Mutating a minibinder against an Amycolatopsis carrier domain

The target is a carrier domain-containing protein from Amycolatopsis, and the sequence used may be just one domain of it.

Target sequence: MGQNPSMAADGSEYVDEIKALVCETFDVDPDTIDENTPFAEMGVDSRRRVRLLATVEVEFGIDIDLDELDRLVDIRGAATVLAEAVESGAKPRKRGLPGFLRRNRLS

The binder is a helical miniprotein of 80 residues.

Starting design: SSKKDEIKELIDRLKELGADDYANLVKKVAKAFKKAAKEDAGIESEDDDAVPEEALQDIIDFSSEVVEGVEAALAEAASS

Here is the predicted structure of the unmutated complex.
């Protein structure tokens, strides 16, 4: 289901990458969830949502407003937030950090 | 001697490395972590001493990984 008229801000192009990041960060089997599975059903509390936002910011080298935490309720929400940040062109960071995801696990 | 001191040292390290944007990120994330941890634990105190130790450790862990990432990125740029 390609939506070529929506060239930005719907998040579809980031869903696979965000899913991988979420499953790595929370140590979740990707076969057990999809982009609409609520993070609350995955045991993701407020602190873990902060960790996810921070991980996305570092991984993509982009600044995301903390007000967006309310939207990090599932993978699609996180992908949409990322797509919107990319579309806005607000990229105050120089670049991502090599290997950060592999070393940054939630406790 | 506290975890709070360690967090401050990590932020200062990022500034020393010239990574002010990441130092600001760590500050932002630390504030959000403390607030979220208090909400999850049902703590209404505004006192920083009420922040659960595991939340401070999470901030340290995150900040340390950011420092390592910045150091790796600088090393990679220098070896181009």
């Amino acid at each position: 289901m390609g939506q070529n008229p929506s060239m930005a801000a719907d998040g579809s192009e980031y869903v696979d990458e965000i899913k991988a990041l979420v499953c790595e960060t929370f140590d979740v089997d990707p076969d057990t969830i999809d982009e609409n599975t609520p993070f609350a059903e995955m045991g993701v509390d407020s602190r873990r949502r902060v960790r996810l936002l921070a991980t996305v910011e570092v991984e993509f080298g982009i600044d995301i407003d903390l007000d967006e935490l309310d939207r990090l309720v599932d993978i699609r929400g996180a992908a949409t937030v990322l797509a919107e940040a990319v579309e806005s062109g607000a990229k105050p960071r120089k670049r991502g950090l090599p290997g950060f995801l592999r070393r940054n696990r939630l406790s | 001697s506290s975890k709070k001191d360690e967090i401050k040292e990590l932020i200062d390290r990022l500034k020393e490395l010239g990574a002010d944007d990441y130092a600001n990120l760590v500050k932002k994330v630390a504030k959000a972590f403390k607030k979220a941890a208090k909400e999850d634990a049902g703590i209404e105190s505004e006192d920083d001493d009420a922040v659960p130790e595991e939340a401070l450790q999470d901030i340290i862990d995150f900040s340390s990984e950011v420092v390592e990432g910045v150091e790796a990125a600088l090393a990679e740029a220098a070896s181009s």

The site combines a helical stretch of the target, from S46 to V58, with nearby D63 and L66 and a segment near the C-terminus that includes R93, L97, F100 and R103. The binder meets it with its second and third helices. All structures and binding effects described here come from models, and none is an experimental result. Each round mutates the parent, meaning the best design so far, and is judged against it.

Round 1 combines F33V, E54R and A77V, and predicted binding is reduced. The smaller V33 still meets target R47 and V50 but no longer reaches R51. Binder R54 puts a positive charge beside target R47, and position 77 makes no lasting contact either way. Lost packing and charge repulsion are both plausible costs.

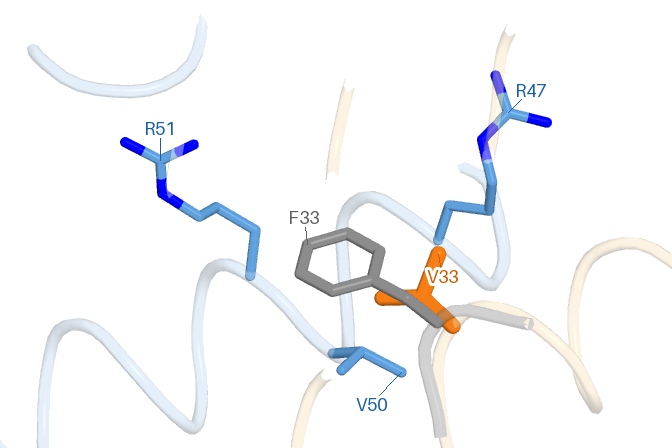
F33V is shown with target R47, V50 and R51, with the old side chain in gray, the new one in orange and target residues in blue. Throughout, dashed lines are the polar contacts of just the one model drawn; the text follows the consensus of the predictions, so the two can differ.

Round 2 makes V29H alone, and predicted binding is greatly improved. In the second helix, valine touched only target A54, whereas histidine spans both A54 and V50. Binder L25 also gains target V58, and binder D40 engages target S46 more closely. The larger ring probably fills space that valine left open and seats the helix better. This design becomes the parent.

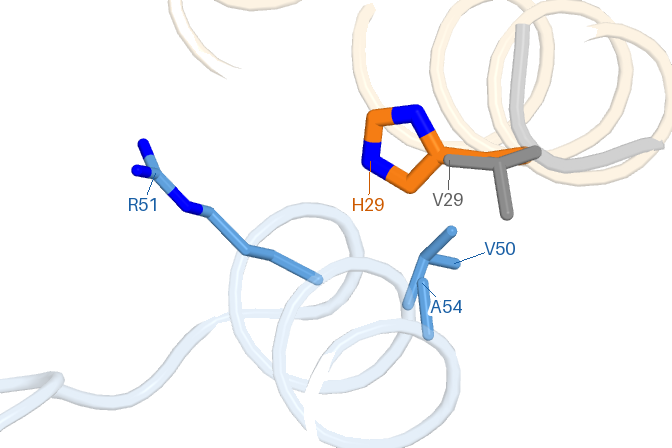
V29H is shown with target V50, R51 and A54.

Round 3 introduces F33M, F62Y and E65K, and the design ranks far lower. M33 keeps the contacts of phenylalanine and adds target R51. On the third helix, Y62 loses target F100, while K65 loses target N104 and sits near the like charge of R51. The weakened aromatic packing and the charge reversal are both suspects.

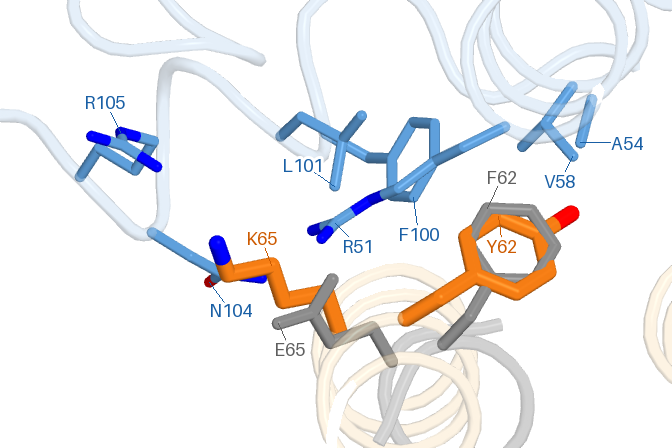
F62Y and E65K are shown with target residues including R51, A54, F100 and N104.

In round 4, Y22N is predicted to diminish binding sharply. Tyrosine lay against target V58 and L97 and hydrogen-bonded to the backbone of R95, but asparagine only grazes R95 and L97. Farther along the helix, binder H29 leaves target V50. A large side chain at 22 seems to be needed to bridge the target's helix and its C-terminal loop.

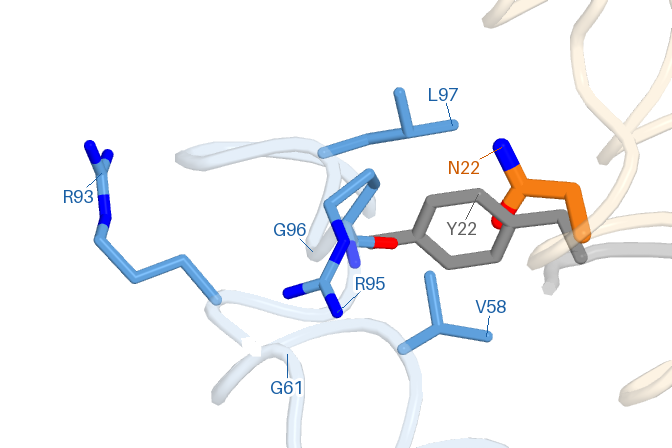
Y22N is shown with target residues including V58, R95 and L97.

Round 5 brings together L25V, F33E and D40E, a set computed to be unfavorable. V25 no longer reaches target V58, and E33 gives up target V50 for a salt bridge with R47. E40 also pairs with target R47, but loses the hydrogen bonds that aspartate made to S46 and the neighboring backbone. The new charge pairs apparently do not repay the lost fit.

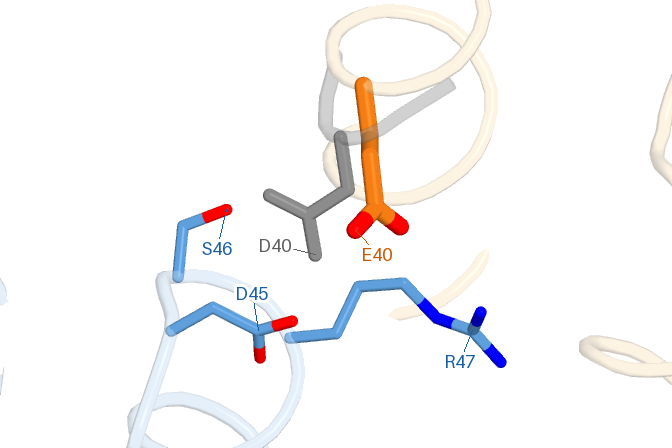
D40E is shown with target D45, S46 and R47.

With D21P in round 6, predicted binding is essentially unchanged. Proline rests against target R93 just as aspartate did, suggesting that this contact does not depend on a negative charge. The parent stays.

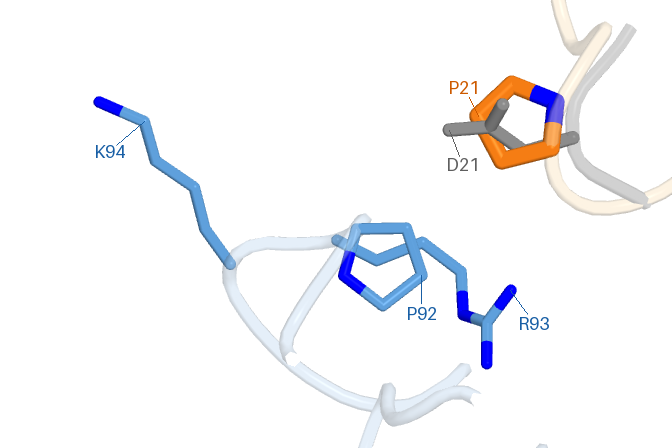
D21P is shown with target P92, R93 and K94.

Round 7 tests F33V, D40E and E54R, and ranks lower. This time V33 touches the same target residues as the parent's phenylalanine, R47 and V50. E40 again trades its hydrogen bonds for a salt bridge with target R47, and binder R54 again brings a like charge near that arginine. The extra methylene of glutamate may spoil a close polar fit, though D40E is never tested alone.

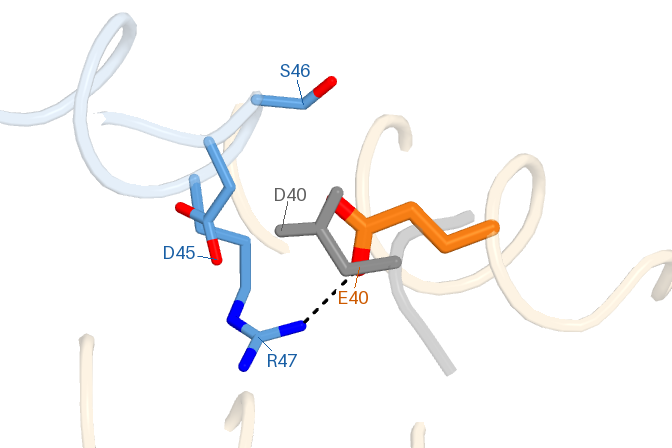
D40E is shown with target D45, S46 and R47.

Round 8 makes V26M, E54D and G69A, leaving predicted binding about the same. M26 only brushes target V58, binder D54 forms a salt bridge with target R47, and A69 has no consistent contact. Adding a charge pair at the margin brings no net gain in this combination.

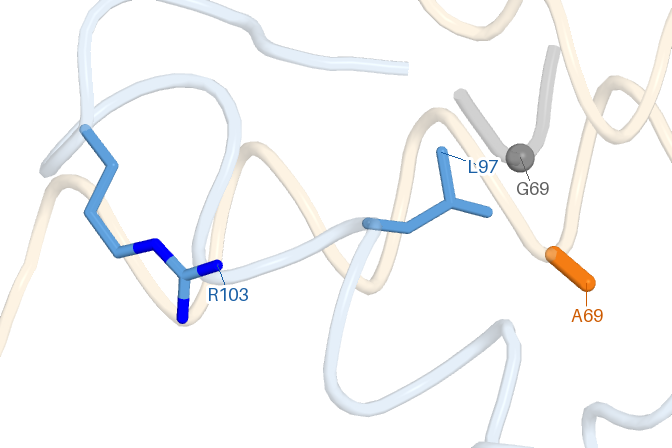
G69A is shown with target L97 and R103.

Round 9 combines A37Y, F62M and V66F, which together are computed to be strongly unfavorable. Y37 gains contact with target R47, but M62 loses target F100 and scarcely reaches R51 and A54. Binder F66 meets target V58 instead of F100, and the binder shifts on the target. Since both positions let go of F100, disruption of that hydrophobic cluster is a likely cause.

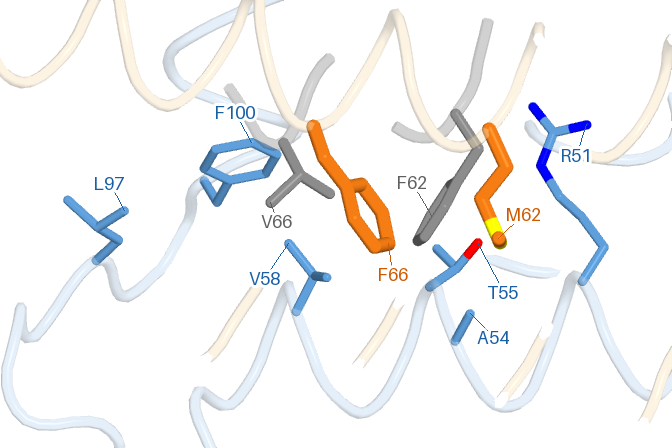
F62M and V66F are shown with target residues including R51, A54, V58 and F100.

Round 10 takes G69A by itself, and the design ranks level with the parent. Glycine was only marginally in contact with target L97 and R103, while alanine settles against L97. The added methyl group appears to be tolerated without contributing much.

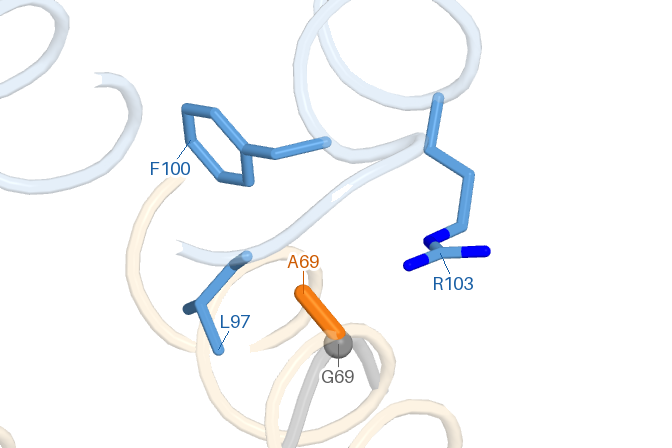
G69A is shown with target L97, F100 and R103.

In round 11, A36V, A37E and E68D leave predicted binding much reduced. V36 touches target S46 and V50 instead of S46 and R47. E37 remains barely within reach of target R47, and D68 loses a faint contact with target R103. Binder H29 slips off target V50, and binder D40 loses its hydrogen bond to the backbone of target S46. A branched side chain at 36 may crowd this end of the helix, though the three effects cannot be separated.

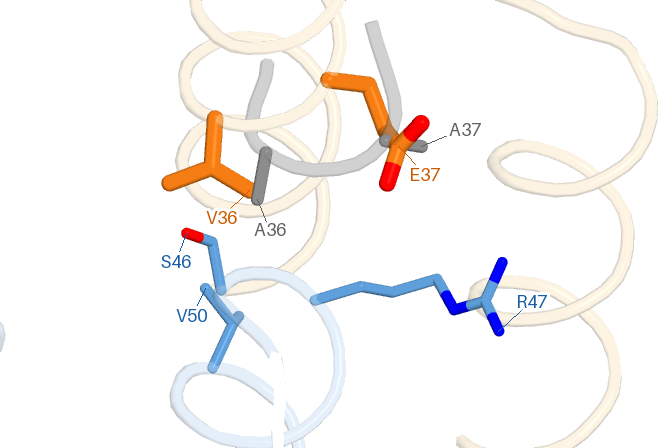
A36V and A37E are shown with target S46, R47 and V50.

Round 12 makes D21E, H29D and F62H, and predicted binding is reduced. E21 gains a salt bridge and a backbone hydrogen bond with target R93. However, D29 loses target V50 and lies near the negative E57, while H62 keeps target A54 but loses R51 and F100. The binding pose moves. Better polar contacts at the edge do not seem to offset poorer packing in the center.

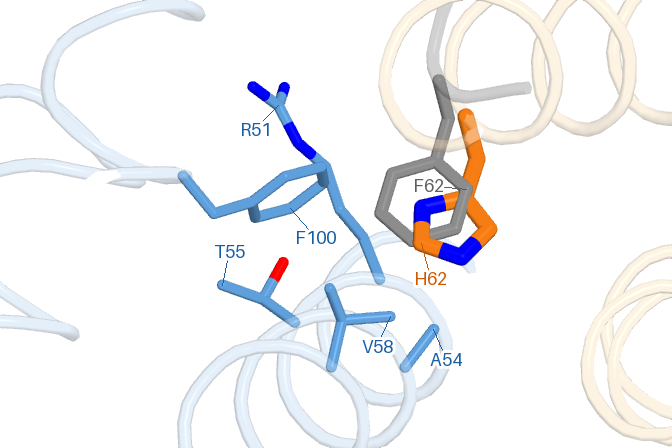
F62H is shown with target residues including R51, A54 and F100.

Round 13 tries L25Y, which ranks far lower. Leucine fitted against target E57 and V58, whereas tyrosine hydrogen-bonds to E57 and reaches to L97. The binder is displaced, and its K28 loses both the salt bridge to target E57 and the hydrogen bond to the backbone of I64. The ring is probably too bulky for this spot.

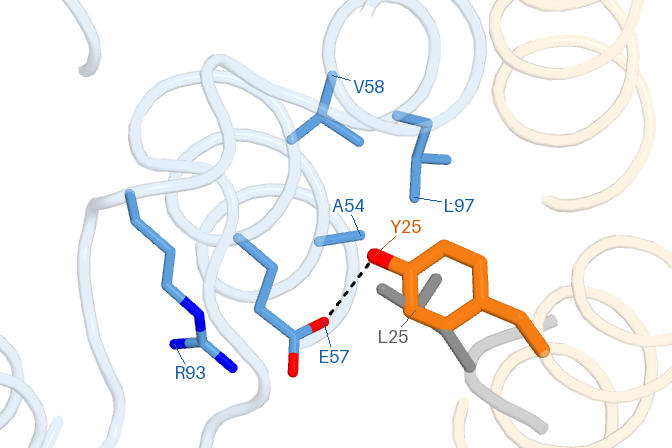
L25Y is shown with target residues including E57, V58 and L97.

Round 14 changes the same position with L25D, and predicted binding is greatly reduced. Aspartate forms a salt bridge with target R93, but gives up leucine's packing and sits near the acidic E57 and D63. Repulsion and the loss of nonpolar contact probably both contribute.

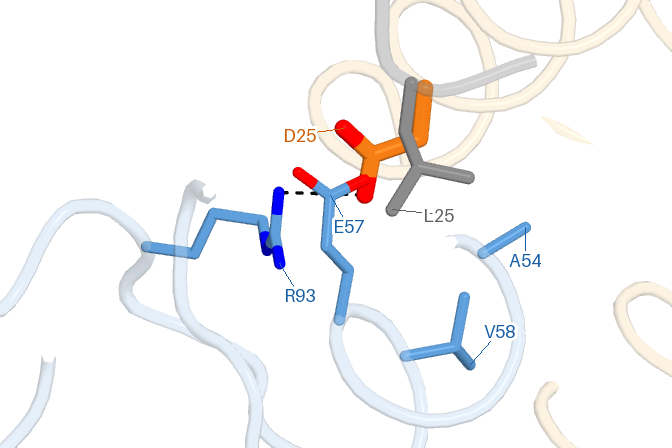
L25D is shown with target A54, E57, V58 and R93.

Round 15 combines L25I, A32V and E65D, with no appreciable change in predicted binding. I25 preserves the contacts with target E57 and V58, consistent with a need for a leucine-sized aliphatic group. V32 keeps target V50 and L66. D65 stays on target F100 and exchanges N104 for a salt bridge and a backbone hydrogen bond with R103. Elsewhere, binder A73 gains target P98, and binder Y22 loses its hydrogen bond to target R95. The mutations are not carried forward.

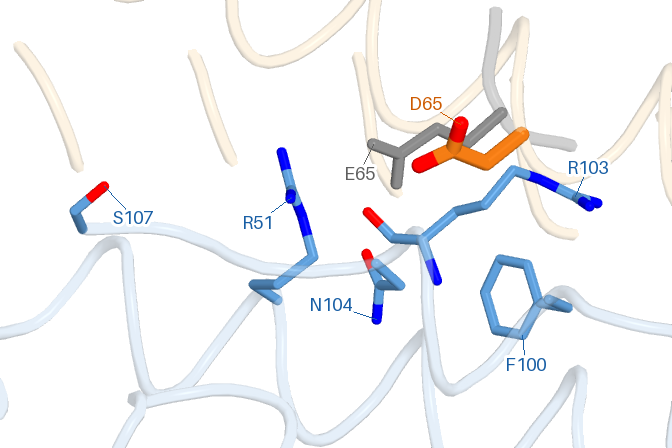
E65D is shown with target residues including F100, R103 and N104.

Round 16 introduces L25K, K28L and A32Q, and is computed to be highly unfavorable. K25 takes over the salt bridges to target E57 and D63 but loses V58. Of its former partners, position 28 retains only target L66, while Q32 keeps target V50 and L66. Binder H29, F33 and F62 each lose contact along the target helix. Supplying the positive charge from 25 apparently cannot replace the original arrangement.

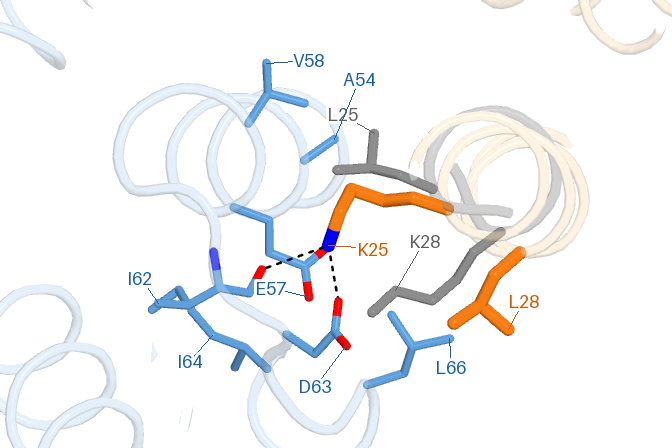
L25K and K28L are shown with target residues including E57, V58, D63 and L66.

In round 17, V66D is predicted to diminish binding severely. Valine sat against target F100, but aspartate makes only a glancing contact with target V58. The pose changes, and binder F62 loses F100 too. A carboxylate is likely a poor fit in this nonpolar cluster, and the result with phenylalanine in round 9 hints that size matters as well.

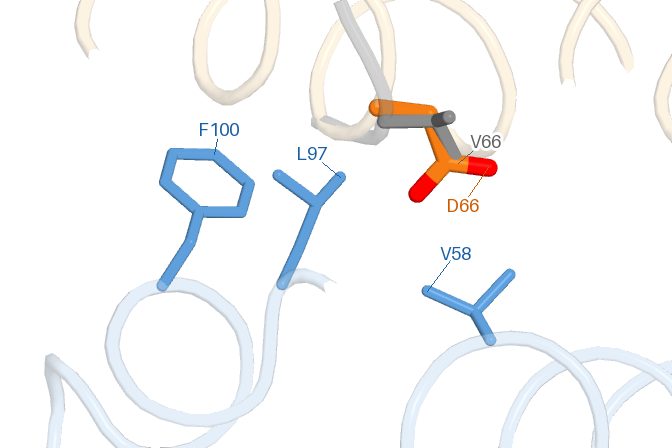
V66D is shown with target V58, L97 and F100.

Round 18 makes K28R, A37W and E65D, and predicted binding is improved. R28 keeps the salt bridges with target E57 and D63, though it loses lysine's contacts with I64 and L66. W37 lies against target R47, which alanine hardly reached, and an indole ring is well suited to an arginine neighbor. D65 engages target R103 as in round 15, with the same gain at P98 and loss at R95. That earlier round was neutral, so R28 or W37 may matter here, but no variant isolates them. All three mutations are kept.

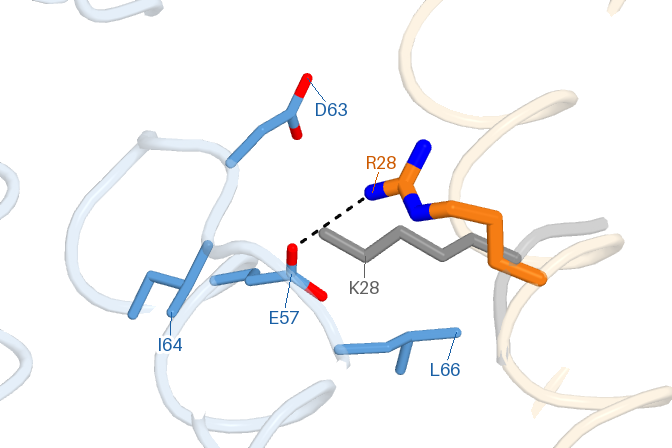
K28R is shown with target E57, D63, I64 and L66.

This last design is the best overall, carrying K28R, V29H, A37W and E65D. It ranks far higher than the start, and its interface is predicted with confidence. In this model, binder H29 also hydrogen-bonds to target R51, binder D40 pairs with target R47, and binder E68 with target R103.

Final design: SSKKDEIKELIDRLKELGADDYANLVKRHAKAFKKAWKEDAGIESEDDDAVPEEALQDIIDFSSDVVEGVEAALAEAASS

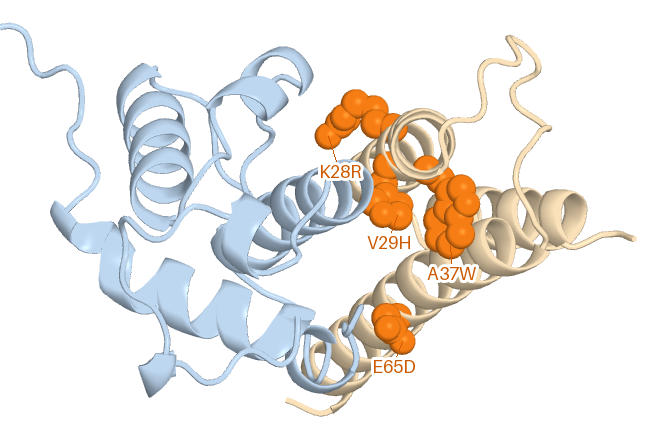
The whole final complex is shown with the target in pale blue, the binder in pale orange and the side chains that differ from the start as orange spheres.

For this target, the predictions favor a closely fitted center with complementary charges around it. The clearest single-mutation evidence supports histidine at binder 29 over target V50 and A54, a large ring such as tyrosine at 22 against target L97, leucine at 25 against target E57 and V58, and a compact hydrophobe such as valine at 66 against target F100. Isoleucine also appears acceptable at 25.

Evidence from combined mutations favors keeping binder F62 against target F100, F33 against target R47 and V50, a small residue at 36, and aspartate at 40 for hydrogen bonds around target S46. A positive residue at binder 28 suits target E57 and D63. The best design also places tryptophan at 37 beside target R47 and aspartate at 65 beside target R103, though their separate contributions are unknown.

The models argue against charged or aromatic residues at binder 25, a short polar residue at 22, an acid at 66 and, less certainly, positive charges at 54 or 65 near the target's arginines. They also disfavor trading central packing for a new salt bridge. Many of the lowest-ranking designs share one warning sign, in which binder H29 leaves target V50 and hydrogen-bonds to E57 instead.